Student: The target is cytochrome c from a Deltaproteobacteria bacterium: MRRVLPLVLVAACNTSTGAGSSVDGADLYAKFCAPCHGVAGKPDATMIARLGVRDLTSPELRARITPALIDYQIRAGSQNKLMPSFAGAFTDEQIKAIAEYVASPKFLAR

The starting design is an 85-residue minibinder: MVRFDKKTKTLYVVGTAKDENGKIIKFDVSFPNDQPPPDLKDDDISFKAHALRNSKGEYVVVIFTFFKNPDGSFTSIPKIVKVKQ

Modelled complex:
């Protein structure tokens, strides 16, 4: 993986704007998950109370969270269907990136 | 543009969404929605949308509809639609 391949990225006296174009779990979370789950994983109280949106920071979840658990949830959606299945929307690489981000301690360190 | 028809409980959403490369995808869709407040006003509805190209190469649009509650908070529900472009 050499810097010489990506000509656009070699304009690097700047810095990349972060994620590049393909797979950035934090960016994908911000665009596709945060509107309901909150930027930091804690939904607005009305989203929890009215729609049952899961708090991704809860101690119960964090104690058992793995990338595989989050990956499954993104693919399946919620039982009440208010979180749709993203299996037909995200690629496998995108789901993996979101799952690793959400499961990581970095997600909580905001 | 977003409009809710109270009689049919149907959202109509016309707009554009960008994919991860900045390509603009137009959409004009409708879908049922049972979640809005009963006295919803047109100014209380907004949306955001993002496009994705799935593993089959098809474009889908993820539409977040935002409904303003009387206390000023928002609720949102995502909807994923396929777009034939």
């Amino acid at each position: 993986m050499r810097r010489v391949l990506p000509l656009v990225l070699v304009a690097a006296c700047n810095t990349s704007t972060g994620a590049g174009s393909s797979v950035d779990g934090a960016d994908l979370y911000a665009k596709f998950c945060a509107p309901c789950h909150g930027v930091a994983g804690k939904p607005d109280a009305t989203m929890i109370a009215r729609l049952g949106v899961r708090d991704l920071t809860s101690p119960e979840l964090r104690a058992r969270i793995t990338p595989a658990l989050i990956d499954y949830q993104i693919r399946a959606g919620s039982q009440n269907k208010l979180m749709p299945s993203f299996a037909g929307a995200f690629t496998d690489e995108q789901i993996k990136a979101i799952a690793e981000y959400v499961a990581s301690p970095k997600f909580l360190a905001r | 543009m977003v409009r809710f028809d109270k009689k049919t409980k149907t959202l109509y959403v016309v707009g554009t969404a960008k994919d991860e490369n900045g390509k603009i995808i137009k959409f004009d869709v409708s879908f049922p929605n049972d979640q809005p407040p009963p006295d919803l006003k047109d100014d209380d509805i907004s949306f955001k949308a993002h496009a994705l190209r799935n593993s089959k190469g098809e474009y889908v649009v993820v539409i977040f509809t935002f409904f303003k509650n009387p206390d000023g908070s928002f609720t949102s529900i995502p909807k994923i639609v396929k777009v034939k472009q």

Where does it sit?

Tutor: Its strands 4 to 6 cover a largely hydrophobic patch, including the target's helical F32, P35, C36, M47 and L51 and its loop residues P84, F86 and A89. Target R50 and G88 offer hydrogen bonds. Every structure and outcome here is computed, not measured.

Student: Taking that design as the incumbent, how does the binder replacement N33S change affinity?

Tutor: It is predicted to raise it, making this the new incumbent. Neither side chain at this loop position steadily touches the target. Binder S76 gains contact with target M47, so any benefit seems indirect.

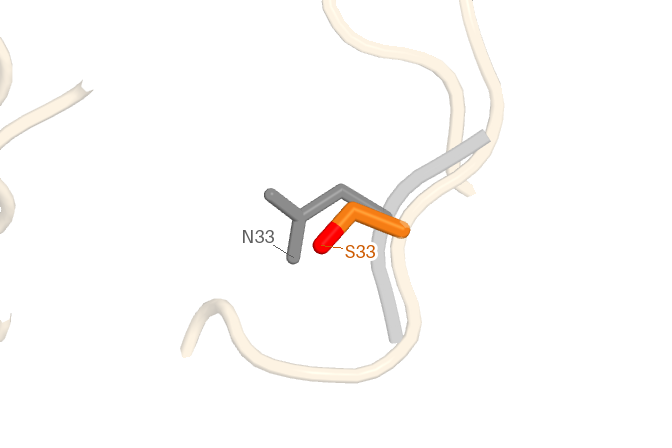
N33S, with the old binder laid onto the new pose; close-ups show old side chains gray, new ones orange and any target residues blue. These views use one predicted model apiece and draw its polar contacts as dashes; the description keeps to bonds found in a majority of the models.

Student: Does L52W weaken or strengthen binding?

Tutor: It weakens predicted binding, so L52 stays. On strand 4, leucine lies against target F32, A89 and F90. Tryptophan keeps those, reaches target G18 through G20 and hydrogen-bonds to the A89 backbone. But the pose shifts and binder V62 loses target F86, suggesting the ring is too bulky.

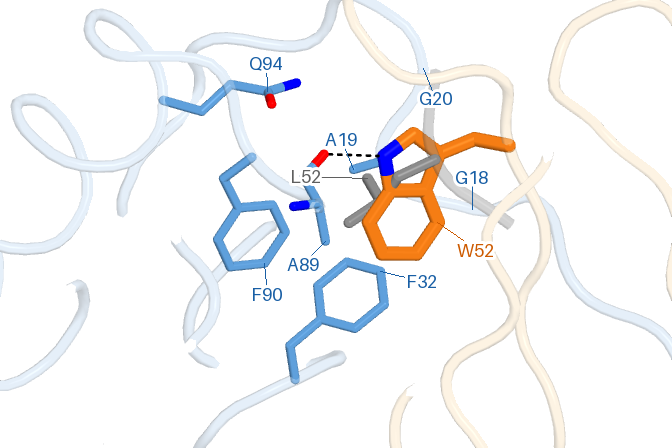
L52W with target G18 through G20, F32, A89 and F90.

Student: What does F74Y do to affinity?

Tutor: Nothing meaningful in the prediction, and F74 stays. This strand 6 phenylalanine only grazes target T46 and M47, and tyrosine only M47, so the hydroxyl apparently adds little.

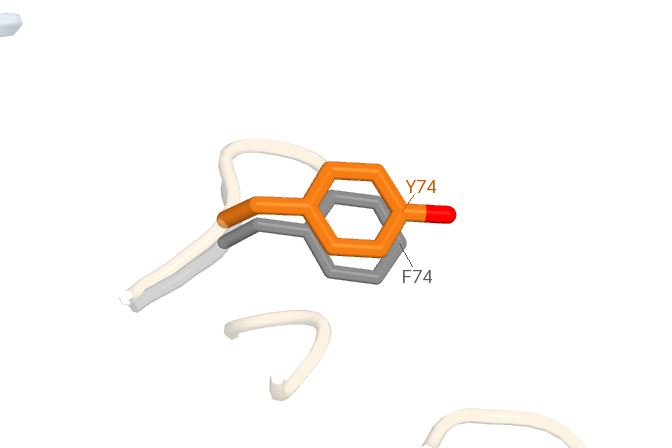
F74Y, with no target residue near enough to draw.

Student: Would you expect K41R/N54E to loosen the binder's hold?

Tutor: Yes, I would expect a much looser hold, and the incumbent stands. No reliable pose emerges. Binder loop residue K41 has no steady contact, whereas N54, on strand 4, hydrogen-bonds to target G88's backbone and touches A89. Glutamate cannot donate a hydrogen bond, a possible cause, though the replacements are not separated.

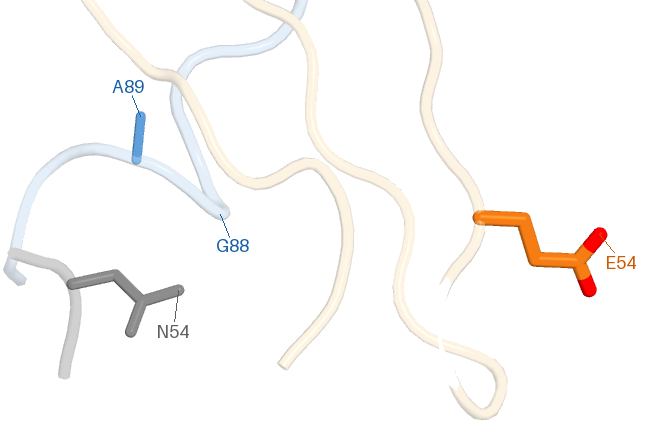
N54E laid onto the earlier pose, with target G88 and A89.

Student: What happens when the binder carries I24T/P78I?

Tutor: Predicted binding improves, and both carry forward. Position 24, on strand 3, has no steady contact either way. On strand 6, proline touches target C36 and P84, while isoleucine touches P84 and F86, which binder V62 gives up. Isoleucine may fill this hydrophobic spot better, but neither replacement can take sole credit.

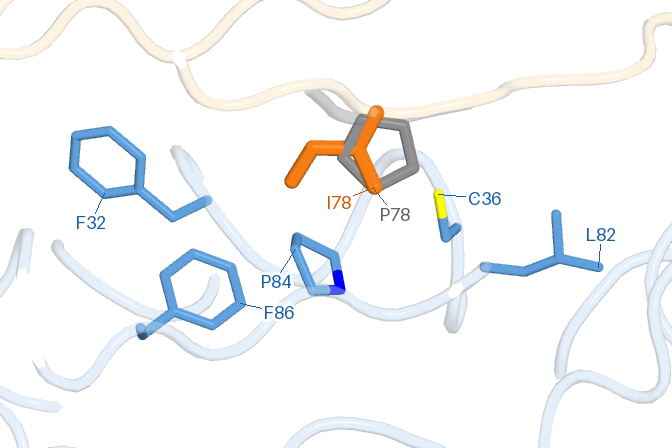
P78I with target C36, P84 and F86.

Student: Does H50T compromise binding relative to the incumbent?

Tutor: Yes, severely in the prediction, so H50 stays. This strand 4 histidine rests against target K31 and F32. The shorter threonine may cover them less well, but the variant has no dependable pose to inspect.

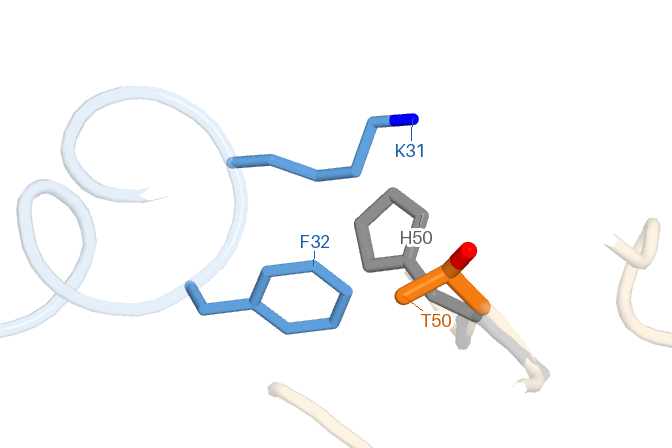
H50T laid onto the earlier pose, with target K31 and F32.

Student: How does H50F/I78L change affinity?

Tutor: It is predicted to lower it, and neither is kept. Phenylalanine still meets target K31 and F32, and leucine still meets target P84 and F86. The contacts do not explain the decline.

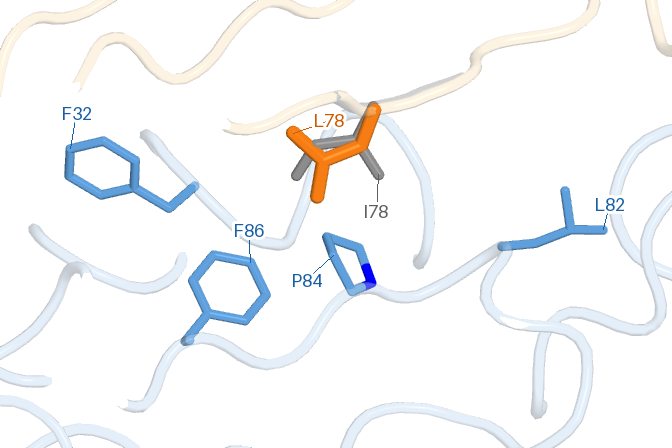
I78L with target F32, L82, P84 and F86.

Student: Does S76V weaken or strengthen binding?

Tutor: It strengthens modelled binding and joins the incumbent. Serine, on strand 6, hydrogen-bonds to target P35's backbone and touches M47. Valine gives up that bond but nestles against target P35, C36 and M47. This nonpolar patch seems to reward hydrophobic coverage more than a hydroxyl.

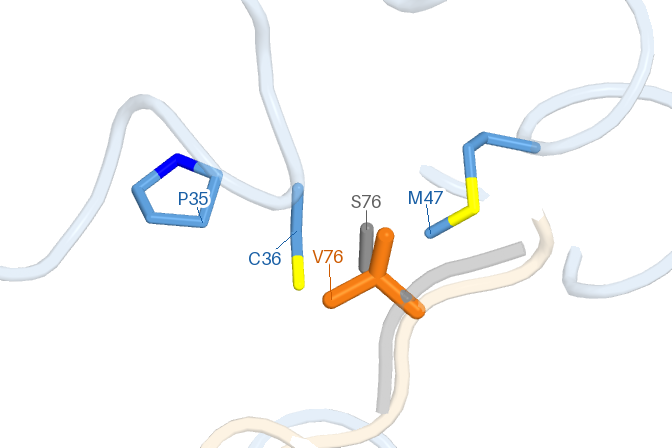
S76V with target P35, C36 and M47.

Student: What does N54W do to affinity?

Tutor: It sharply lowers predicted affinity, so N54 stays. The variant cannot be placed with confidence. Like glutamate, tryptophan removes the small amide that bonds to target G88, suggesting this spot needs both modest size and suitable hydrogen bonding.

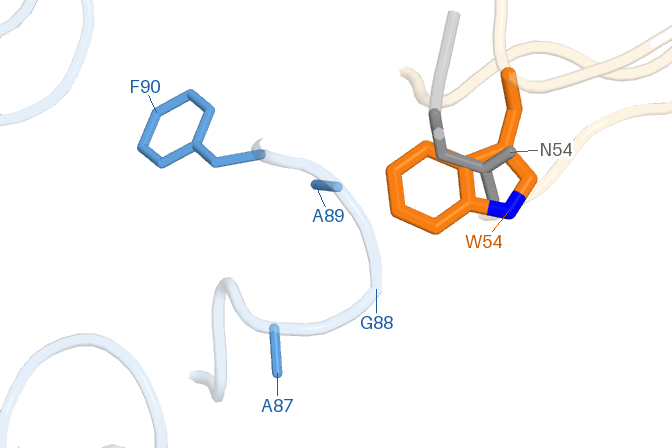
N54W laid onto the earlier pose, with target A87 through F90.

Student: Would you expect H50T/T75F to loosen the hold?

Tutor: Yes, the modelled hold loosens, and both are dropped. Binder T50 keeps target F32 but loses K31. On strand 6, T75 hydrogen-bonds to target R50 and touches L51, while phenylalanine merely leans on R50. Binder F64, S73 and V76 also lose links to target C36, T46 and P35, respectively. The setback is milder than with H50T alone, though the incumbent has since changed.

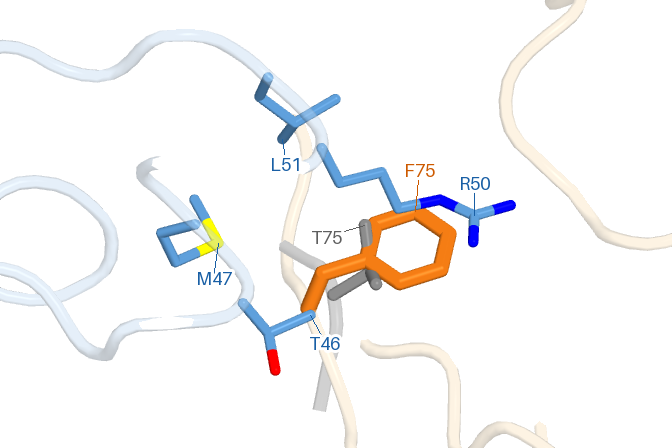
T75F with target T46, M47, R50 and L51.

Student: What happens when the binder carries I78T?

Tutor: Predicted binding deteriorates, so I78 stays. Threonine keeps target P84 but loses F86. Binder F64 also loses target C36, although binder S73 gains packing against target T46. A smaller, polar side chain seems a poor partner for F86's ring.

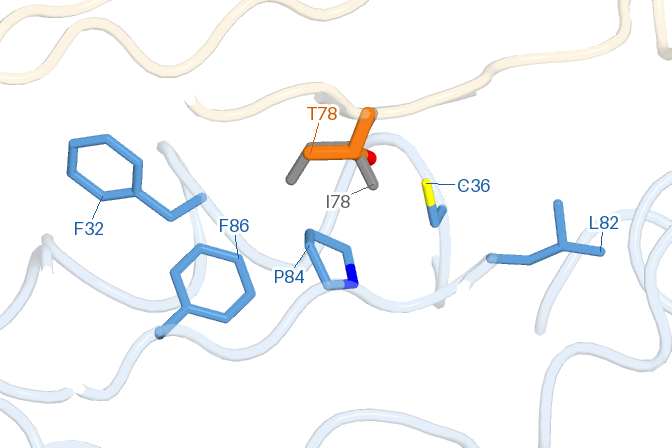
I78T with target C36, P84 and F86.

Student: Does I80V compromise binding?

Tutor: Yes, the predicted loss is large, and I80 stays. This strand 6 isoleucine touches target P84, F86 and A89, whereas valine makes no steady contact. The pose shifts, binder F64 loses target C36, and binder S73 and T75 lose their hydrogen bonds. One methylene group may help seat the whole strand.

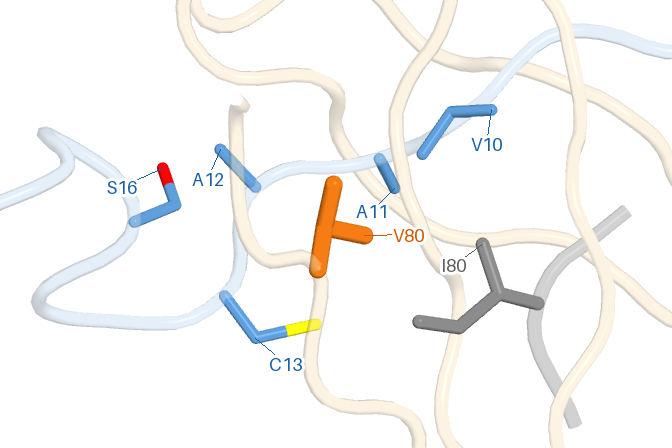
I80V, with the old binder laid onto the new pose, beside target V10 through C13 and S16.

Student: How does S73D/F74L change affinity?

Tutor: It is predicted to lower it greatly, so neither is kept. On strand 6, serine's hydrogen bond to target T46 becomes simple packing with aspartate, while position 74 stays marginal. Binder N69 gains packing on target R50, but binder Q35 loses its backbone bond to that arginine, and binder F64 loses target C36. The lost bonds may matter, though neither replacement is isolated.

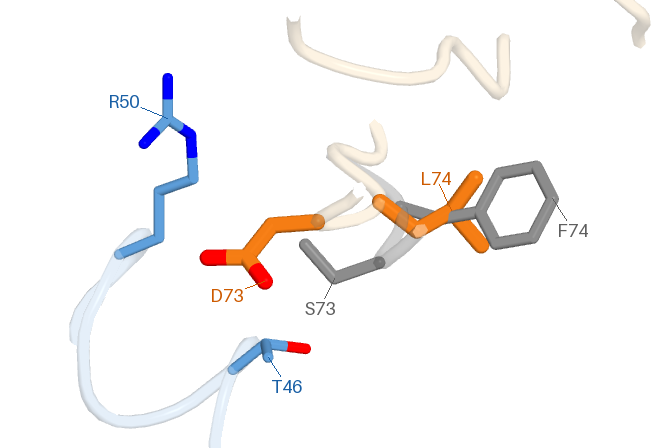
S73D/F74L, with the old binder laid onto the new pose, beside target T46 and R50.

Student: Does P37K/V62A weaken or strengthen binding?

Tutor: It greatly weakens predicted binding, and the incumbent stands. There is no trustworthy pose. Binder loop residue P37 brushes target R50, and V62, on strand 5, contacts target F32. Lysine might repel the arginine, or alanine might uncover the ring; this trial cannot distinguish them.

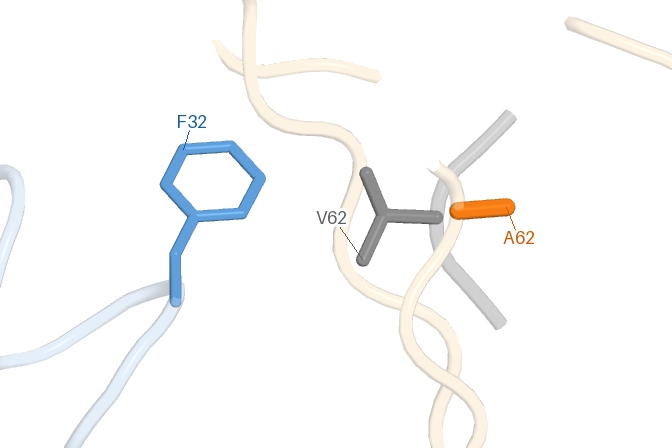
V62A laid onto the earlier pose, with target F32.

Student: What does P37M/F64Y do to affinity?

Tutor: It lowers computed affinity, so both are dropped. Methionine, like proline, only skims target R50. On strand 5, F64 covers target F32, P35 and C36; tyrosine adds a bond to the F32 backbone but loses C36. Binder Q35 loses its bond to target R50, and binder V76 loses target P35. The hydroxyl may disturb packing, though methionine could contribute.

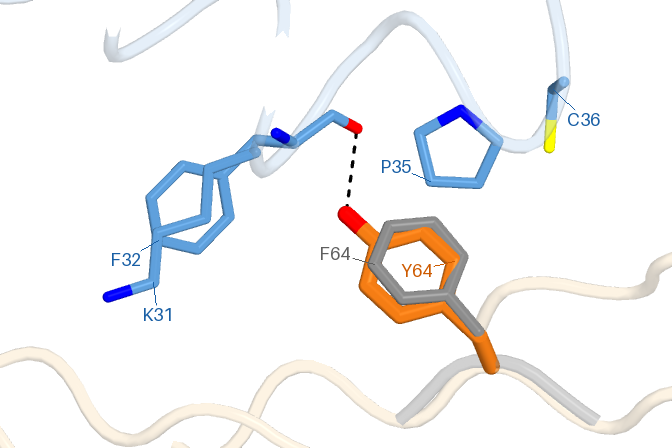
F64Y with target K31, F32, P35 and C36.

Student: Would you expect N69V to loosen the hold?

Tutor: Yes, the modelled hold is far looser, so N69 stays. This strand 5 asparagine hydrogen-bonds to target R50, which valine can only rest against. Binder Q35 also loses target R50, L51 and L82. A polar partner may position the arginine for neighboring contacts.

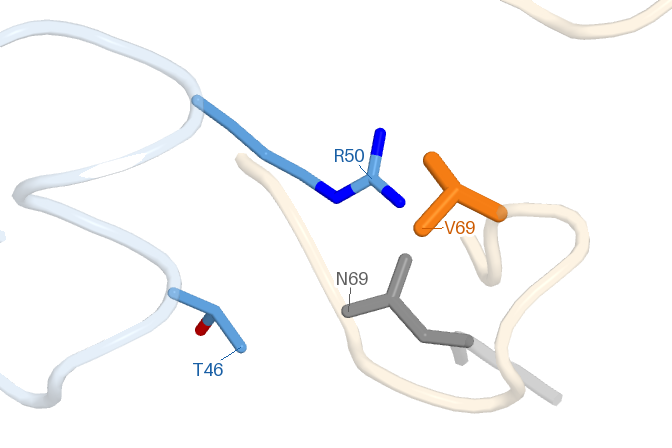
N69V with target T46 and R50.

Student: Which design is best overall?

Tutor: The one carrying I24T/N33S/S76V/P78I, which has a confidently modelled interface and is predicted to bind far better than the start: MVRFDKKTKTLYVVGTAKDENGKTIKFDVSFPSDQPPPDLKDDDISFKAHALRNSKGEYVVVIFTFFKNPDGSFTVIIKIVKVKQ

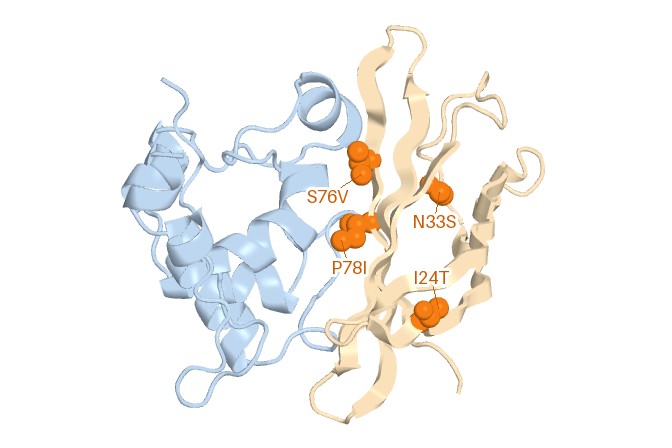
The final complex, with the target pale blue, the binder pale orange and side chains that differ from the start as orange spheres.

Student: What does this target want from a binder?

Tutor: The predictions favor a closely fitted hydrophobic center. Binder L52, V62 and F64 surround target F32, with binder H50 alongside. Binder V76 covers target P35, C36 and M47, while isoleucines at 78 and 80 meet target P84 and F86. Around that center, they favor small, neutral polar side chains: binder N54 for target G88's backbone, S73 for target T46, and N69 and T75 for target R50.

They disfavor shrinking binder positions 50, 78 or 80, putting tryptophan at 52 or 54, and making 69 hydrophobic. Extra contacts appear to help little when they come at the cost of the surrounding fit.